The binder covers a mostly helical surface of the DUF6455 domain-containing protein from Rhodobacterales, where aromatic and other nonpolar side chains lie among charged and polar ones.

Target sequence: MQSLGDPLYHFRLMARMGKAVGADLTSAFAAGEISHADWAAMITRCRGCGAPDLCEAFLSANDRAEAPVPGCRNADALLQLKDRSA

The starting design, a helical minibinder of 94 residues: SLKEKRELLEILEEALKTDDNDEFKTLLLLIRLYVVAMRDKGVKDKEFIKKVISKLKEIKEMVKNNPEKYRKYYDKNIKTIDSIISIAEEILKN

Co-folded model of the target and the binder:
Amino acid sequence: MQSLGDPLYHFRLMARMGKAVGADLTSAFAAGEISHADWAAMITRCRGCGAPDLCEAFLSANDRAEAPVPGCRNADALLQLKDRSA
Amino acid sequence: SLKEKRELLEILEEALKTDDNDEFKTLLLLIRLYVVAMRDKGVKDKEFIKKVISKLKEIKEMVKNNPEKYRKYYDKNIKTIDSIISIAEEILKN
């Protein structure tokens, strides 16, 4: 089986990153503003990330940011969500 | 795999104790992802799947017994839980 990262850990990292960049990810998921397919792709991409430590370090150093950590596999999705919220 | 089964059970338990409505709904979507993946992979462990269905029914009863707590997405939560149960029941038929 593929070695994907822990699902709850990565879910919460995605939520924290969204909050930092101004994209309310959890609310968008819950409200159905992101399709089931897009949601599944986002969590799978995050769980497949080989550098969650870089994500945590970025979030520890930055309460707010204009963009996700460089290399974030969900950067485009988060920025699109941010733009729609603006 | 045993890892995926443990992860799913952990997510089910997290849903039972989560108080935030947005987080609860999103956890249901994560559960759905796991159950769909197990169906698509042809998982044959019917005793495990029965355990998953039992937990989903427990979560459904929790929502139905606490309508004020789950008011924000009440109908959507019930529909999502029922959809996941339906997918899990498909696995039992195989």

All structures and binding outcomes here are computational estimates, and none has been measured. Each mutant is made from the current lead, the best design so far, and compared with it.

## Mutant 1

Binder E14 in helix 1 and E23 in helix 2 both form salt bridges with target R12, and E14 also touches target L8. What do E14->M and E23->K do together?

Predicted affinity decreases. The mutant cannot be placed reliably on the target, so its contacts are unknown. Removing both acidic partners of R12 and putting a positive charge nearby is a plausible cause.

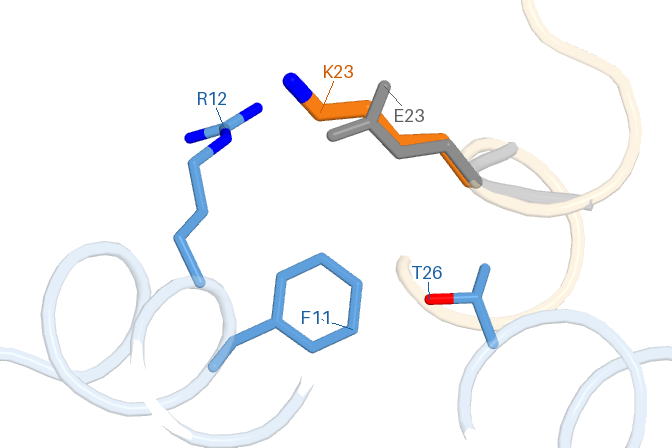
E23->K laid onto the earlier design's pose, with the old side chain gray, the new one orange, and target F11, R12 and T26 blue. Dashes in these pictures mark polar contacts in a single prediction; the discussion ignores those that don't recur across predictions.

## Mutant 2

What if binder E23, paired with target R12, changes alone through E23->P?

The mutant comes out behind in the prediction, with no dependable binding geometry. Proline removes the charge and also tends to disrupt helices, so either effect could be responsible.

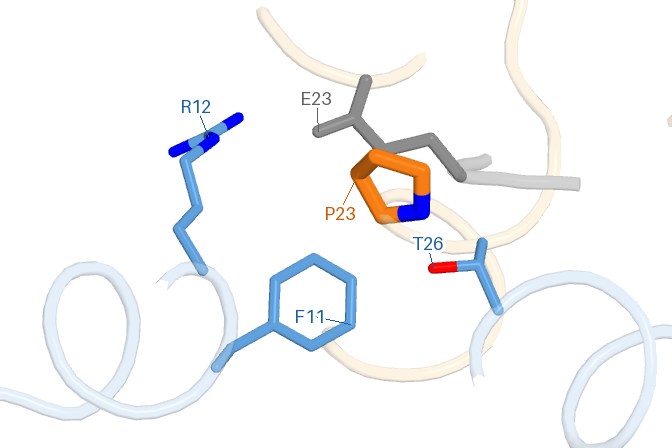
E23->P laid onto the earlier design's pose, beside target F11, R12 and T26.

## Mutant 3

Binder E10 in helix 1 lies near target D6, another negative charge. How does the neutral, aromatic swap E10->Y fare?

Predicted affinity decreases. Removing a repulsion might be expected to help, and without a trustworthy model of the complex, no contacts explain the result.

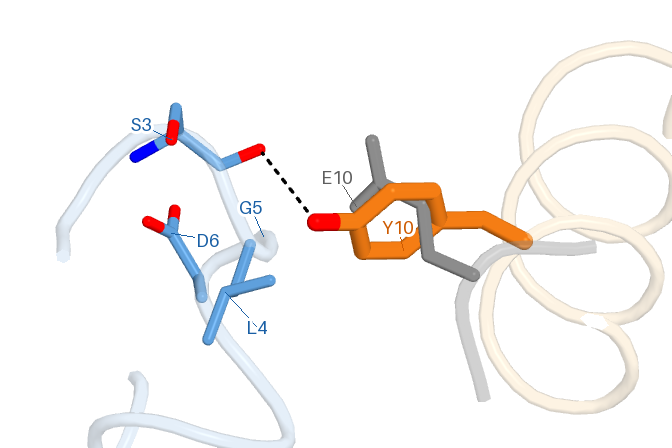
E10->Y near target S3, L4, G5 and D6.

## Mutant 4

Binder E7 in helix 1 rests on target P7 and forms a salt bridge with target R47, while binder K41 in helix 2 has no consistent target contact. What follows from E7->V with K41->Y?

The pair comes out behind in the prediction, so the starting design remains the current lead. The new contacts are uncertain. Valine cannot form the bridge to R47, which is a likely cost, though the two swaps are not separated.

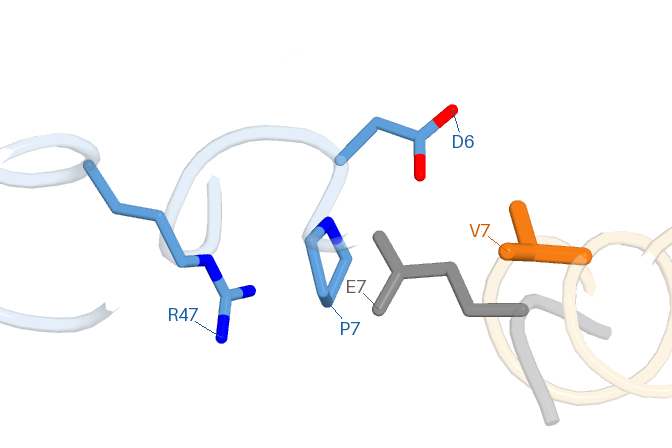
E7->V with target D6, P7 and R47.

## Mutant 5

Binder K25 in helix 2 lies against target A30, and binder K76 in helix 4 only grazes target A31. Where do K25->L and K76->T leave the design?

It comes out far ahead in the prediction, and both swaps are carried forward. L25 packs against target T26 and F29, and T76 also meets F29. Elsewhere, binder T26 gains a hydrogen bond to target T26, binder Y73 touches that same residue, and binder D22 approaches the like charge of target D24. Shorter, uncharged side chains probably cover the F29 ring better than lysines do, although neither swap can be credited alone.

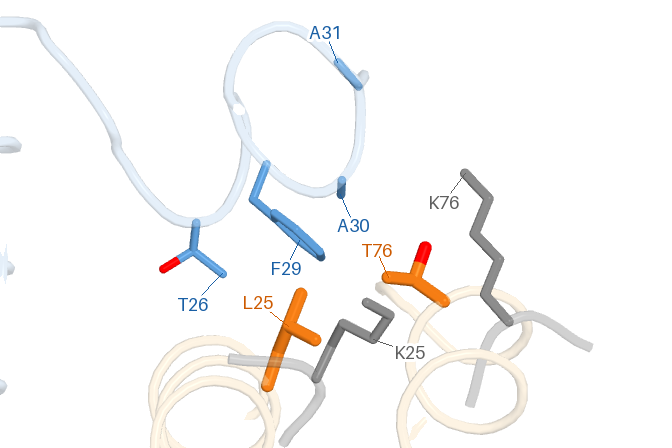
K25->L and K76->T with target T26, F29, A30 and A31.

## Mutant 6

In the current lead, binder E7 still touches target P7 and pairs with target R47. What is the effect of E7->Q, which turns the acid into an amide?

Predicted affinity decreases sharply. Q7 keeps the P7 contact but loses the salt bridge, while binder I11 and Y34 gain contacts with target L8 and P7, respectively. Because glutamine is nearly the same size as glutamate, the result points to the negative charge as what matters here.

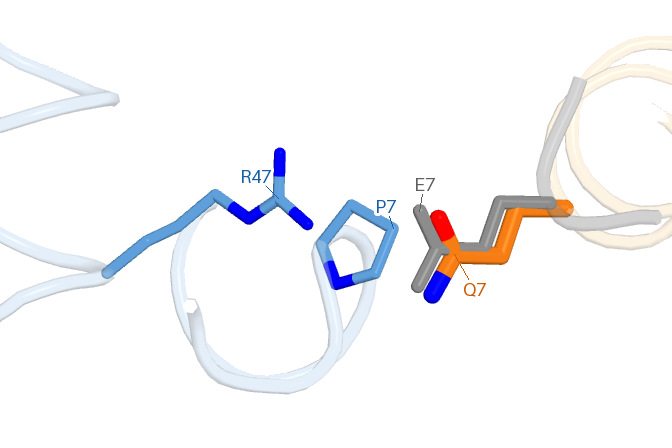
E7->Q beside target P7 and R47.

## Mutant 7

Binder E10 sits near target D6, while binder E23 packs against target F11 and R12 and bridges to the arginine. How do E10->K and E23->H compare with the current lead?

They come out far behind in the prediction. K10 forms a salt bridge with D6 and touches target L8, but H23 keeps only F11, and binder D22 loses a bridge to target K19. The new charge pair apparently cannot make up for those lost.

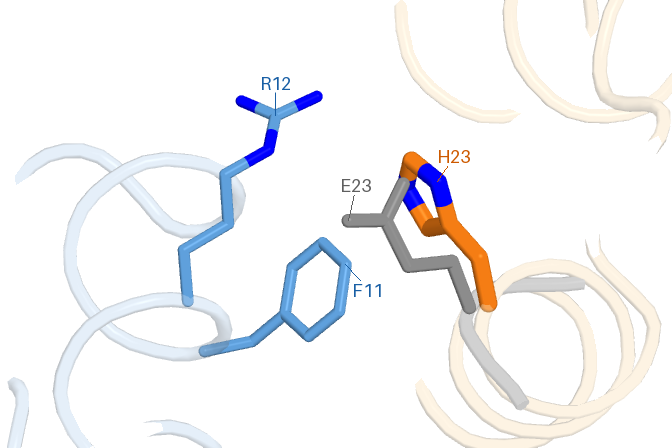
E23->H beside target F11 and R12.

## Mutant 8

Binder T26 in helix 2 contacts target F11 and W39 and hydrogen-bonds to target T26. What does T26->N do?

Predicted affinity increases, and this mutant becomes the current lead. N26 has the same partners, hydrogen bond included, and binder Y34 now reaches target P7. The amide may offer better hydrogen-bond geometry, but such similar contacts do not settle the reason.

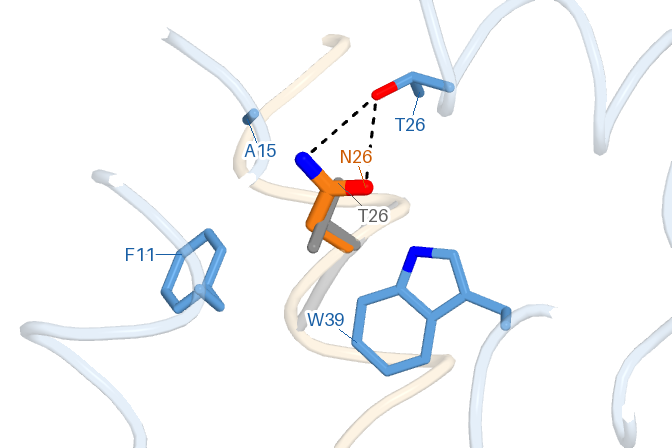
Binder T26->N among target F11, A15, T26 and W39.

## Mutant 9

Binder L29 in helix 2 rests against target F29 and W39. What happens with L29->E?

There is a large decrease in predicted affinity. E29 still touches both rings and adds packing and a hydrogen bond with target H36, while binder E23 loses its packing against target R12. Burying a carboxylate among aromatic rings strips it of water, which probably costs more than the hydrogen bond repays.

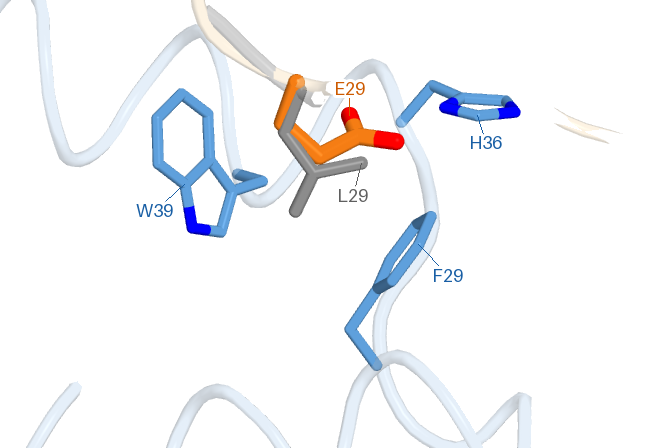
L29->E with target F29, H36 and W39.

## Mutant 10

Binder N26 contacts target F11 and W39 and hydrogen-bonds to target T26. One turn along, binder L30 touches target P7 and W39. How does the design respond to N26->V and L30->D?

It falls far behind in the prediction. V26 keeps the aromatic contacts but loses the hydrogen bond. D30 leaves P7, touches F11 and hydrogen-bonds to W39. Both the missing bond at binder position 26 and a charge in nonpolar surroundings may contribute.

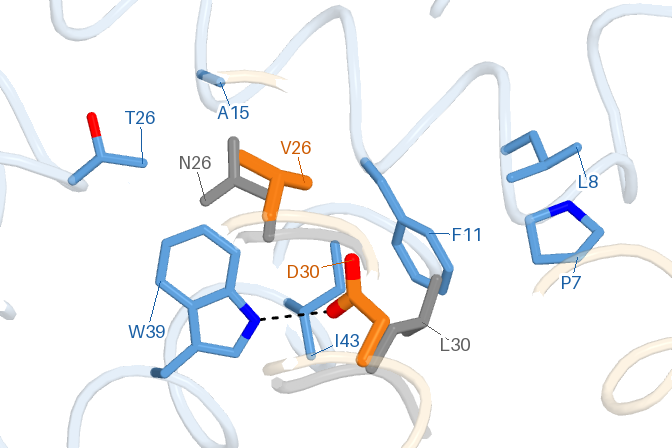
L30->D and N26->V with target P7, F11, T26, W39 and nearby residues.

## Mutant 11

Binder E7 pairs with target R47 and touches target P7, while binder E23 pairs with target R12 and touches target F11. What comes of E7->N with E23->N?

Predicted affinity decreases steeply. The asparagines keep the P7 and F11 contacts, but both salt bridges disappear. Binder N26 gains a hydrogen bond to target W39, which seems a poor substitute for pairing with the arginines.

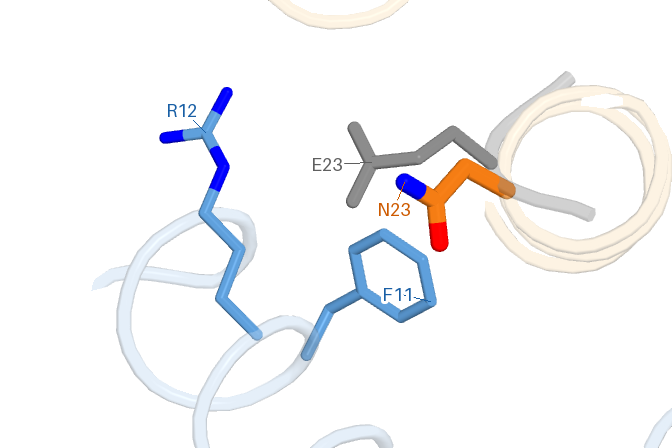
E23->N next to target F11 and R12.

## Mutant 12

Binder E23 bridges to target R12 and, like binder L27 in the same helix, touches target F11. Where do E23->K and L27->V place the design?

They put it far behind in the prediction. K23 retains only F11, and the smaller V27 leaves that ring and just brushes target L8. The bridges from binder E14 to target R12 and binder D22 to target K19 also vanish. Charge reversal and looser packing are both plausible causes.

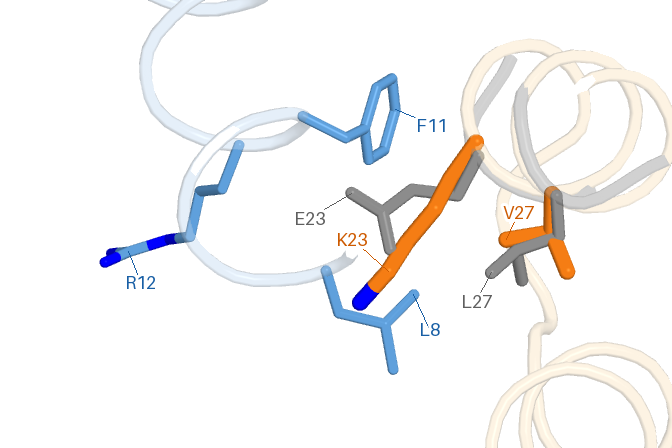
E23->K and L27->V with target L8, F11 and R12.

## Mutant 13

In helix 1 of the current lead, E10 has no persistent target contact and I11 rests on target P7. What do E10->Y and I11->Y bring?

Predicted affinity decreases greatly. Both tyrosines reach target L8, and Y11 keeps P7. However, binder E7 loses target P7 and R47, and binder E14 loses its bridge to target R12. The bulky rings may shift helix 1 away from its charged partners.

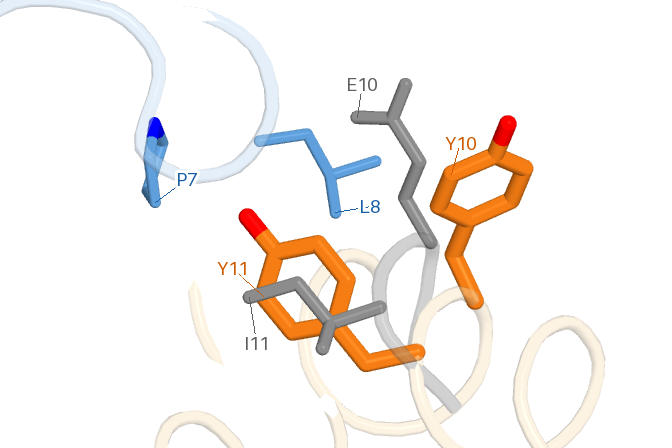
I11->Y and E10->Y beside target P7 and L8.

## Mutant 14

Binder E23 contacts target F11 and bridges to target R12, while binder L33, farther along helix 2, touches target A40. How do E23->W and L33->Y fare?

The mutant comes out far behind in the prediction. W23 lies against F11 and R12 without a salt bridge. Y33 touches target P7, A40, I43 and R47 and hydrogen-bonds to target T44 and R47, but binder E7 loses both P7 and R47. The tyrosine may displace E7, so that its added contacts come at the price of a second charge pair.

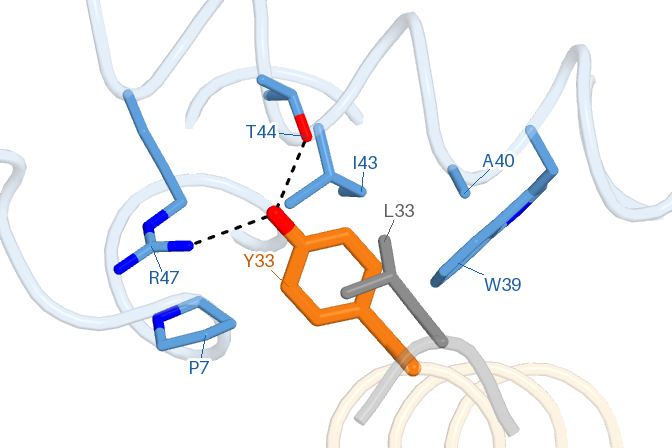
L33->Y among target P7, W39, A40, I43, T44 and R47.

## Mutant 15

Binder E23 meets target F11 and R12, and binder L29 meets target F29 and W39. What results from E23->D, which keeps the charge, together with L29->Y?

Predicted affinity decreases by a wide margin. D23 preserves the F11 contact and the salt bridge, though not the packing against R12. Y29 keeps both rings and adds target H36, while binder L25 and T76 lose target F29. Tyrosine may crowd them out, and the shorter acid may also fit less well.

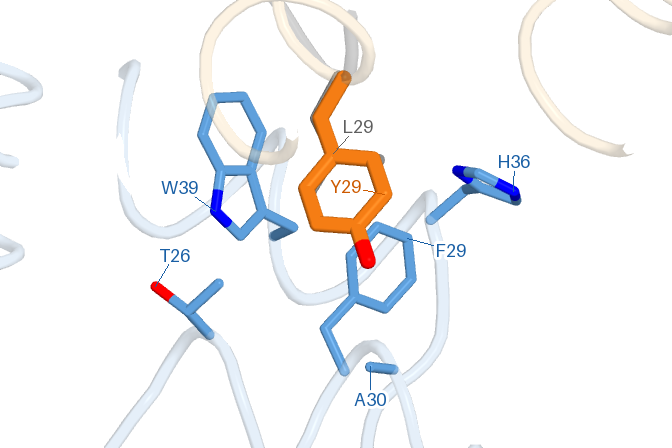
L29->Y with target T26, F29, A30, H36 and W39.

## Mutant 16

Binder L27 touches target F11, and binder T76 touches target F29. What is the effect of L27->W with T76->W?

This pair comes out far behind in the prediction. W27 spans target L8, F11 and R12, while W76 covers target F29 and A30 and hydrogen-bonds to the A30 backbone. Binder E23 loses its packing against F11 and R12, and binder D22 its bridge to target K19. The large rings probably gain their contacts by disturbing those of their neighbours.

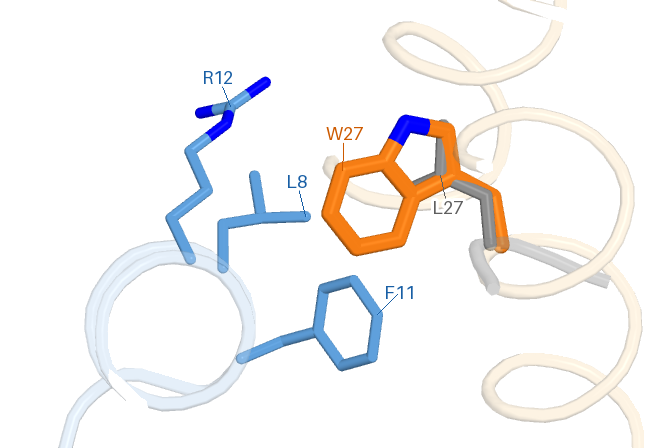
L27->W beside target L8, F11 and R12.

## What this target wants

The best design overall is mutant 8, which carries K25->L, T26->N and K76->T and comes out far ahead of the start in the prediction.

Its sequence: SLKEKRELLEILEEALKTDDNDEFLNLLLLIRLYVVAMRDKGVKDKEFIKKVISKLKEIKEMVKNNPEKYRKYYDTNIKTIDSIISIAEEILKN

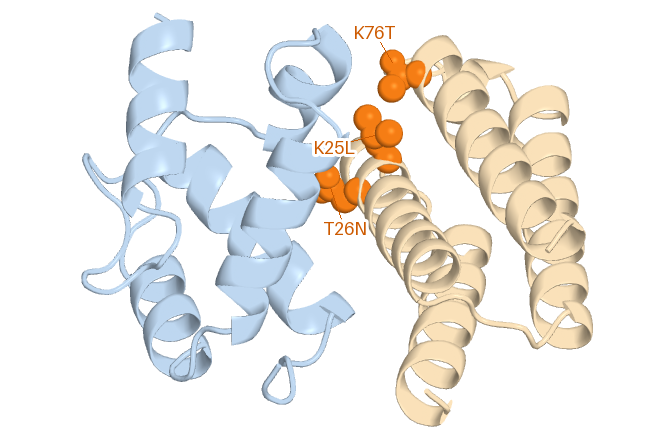
The whole final complex, with the target pale blue, the binder pale orange and the side chains that differ from the start as orange spheres.

Binder helix 2 carries the middle of the interface. The predictions favor medium-sized nonpolar side chains there: L25 against target T26 and F29, L27 against target F11, L29 against target F29 and W39, L30 against target P7 and W39, and L33 against target A40. Binder T76, favored together with L25, helps cover target F29. At binder position 26, asparagine is preferred to threonine, with both hydrogen-bonding to target T26.

Around this patch, the predictions favor acids facing the target's basic residues: binder E7 with target R47, binder E14 and E23 with target R12, and binder D22 with target K19. The case for E7 is the clearest. E14 and E23 change only alongside other swaps, apart from E23->P, and D22 is never varied.

The predictions disfavor neutralizing or reversing the arginines' partners, putting proline in helix 2, and placing acids against the aromatic patch at binder position 29 and possibly 30. Every mutant that adds tyrosine or tryptophan also has lower predicted affinity, often while gaining contacts, so the modelled interface favors side chains that fit without displacing the existing packing and salt bridges.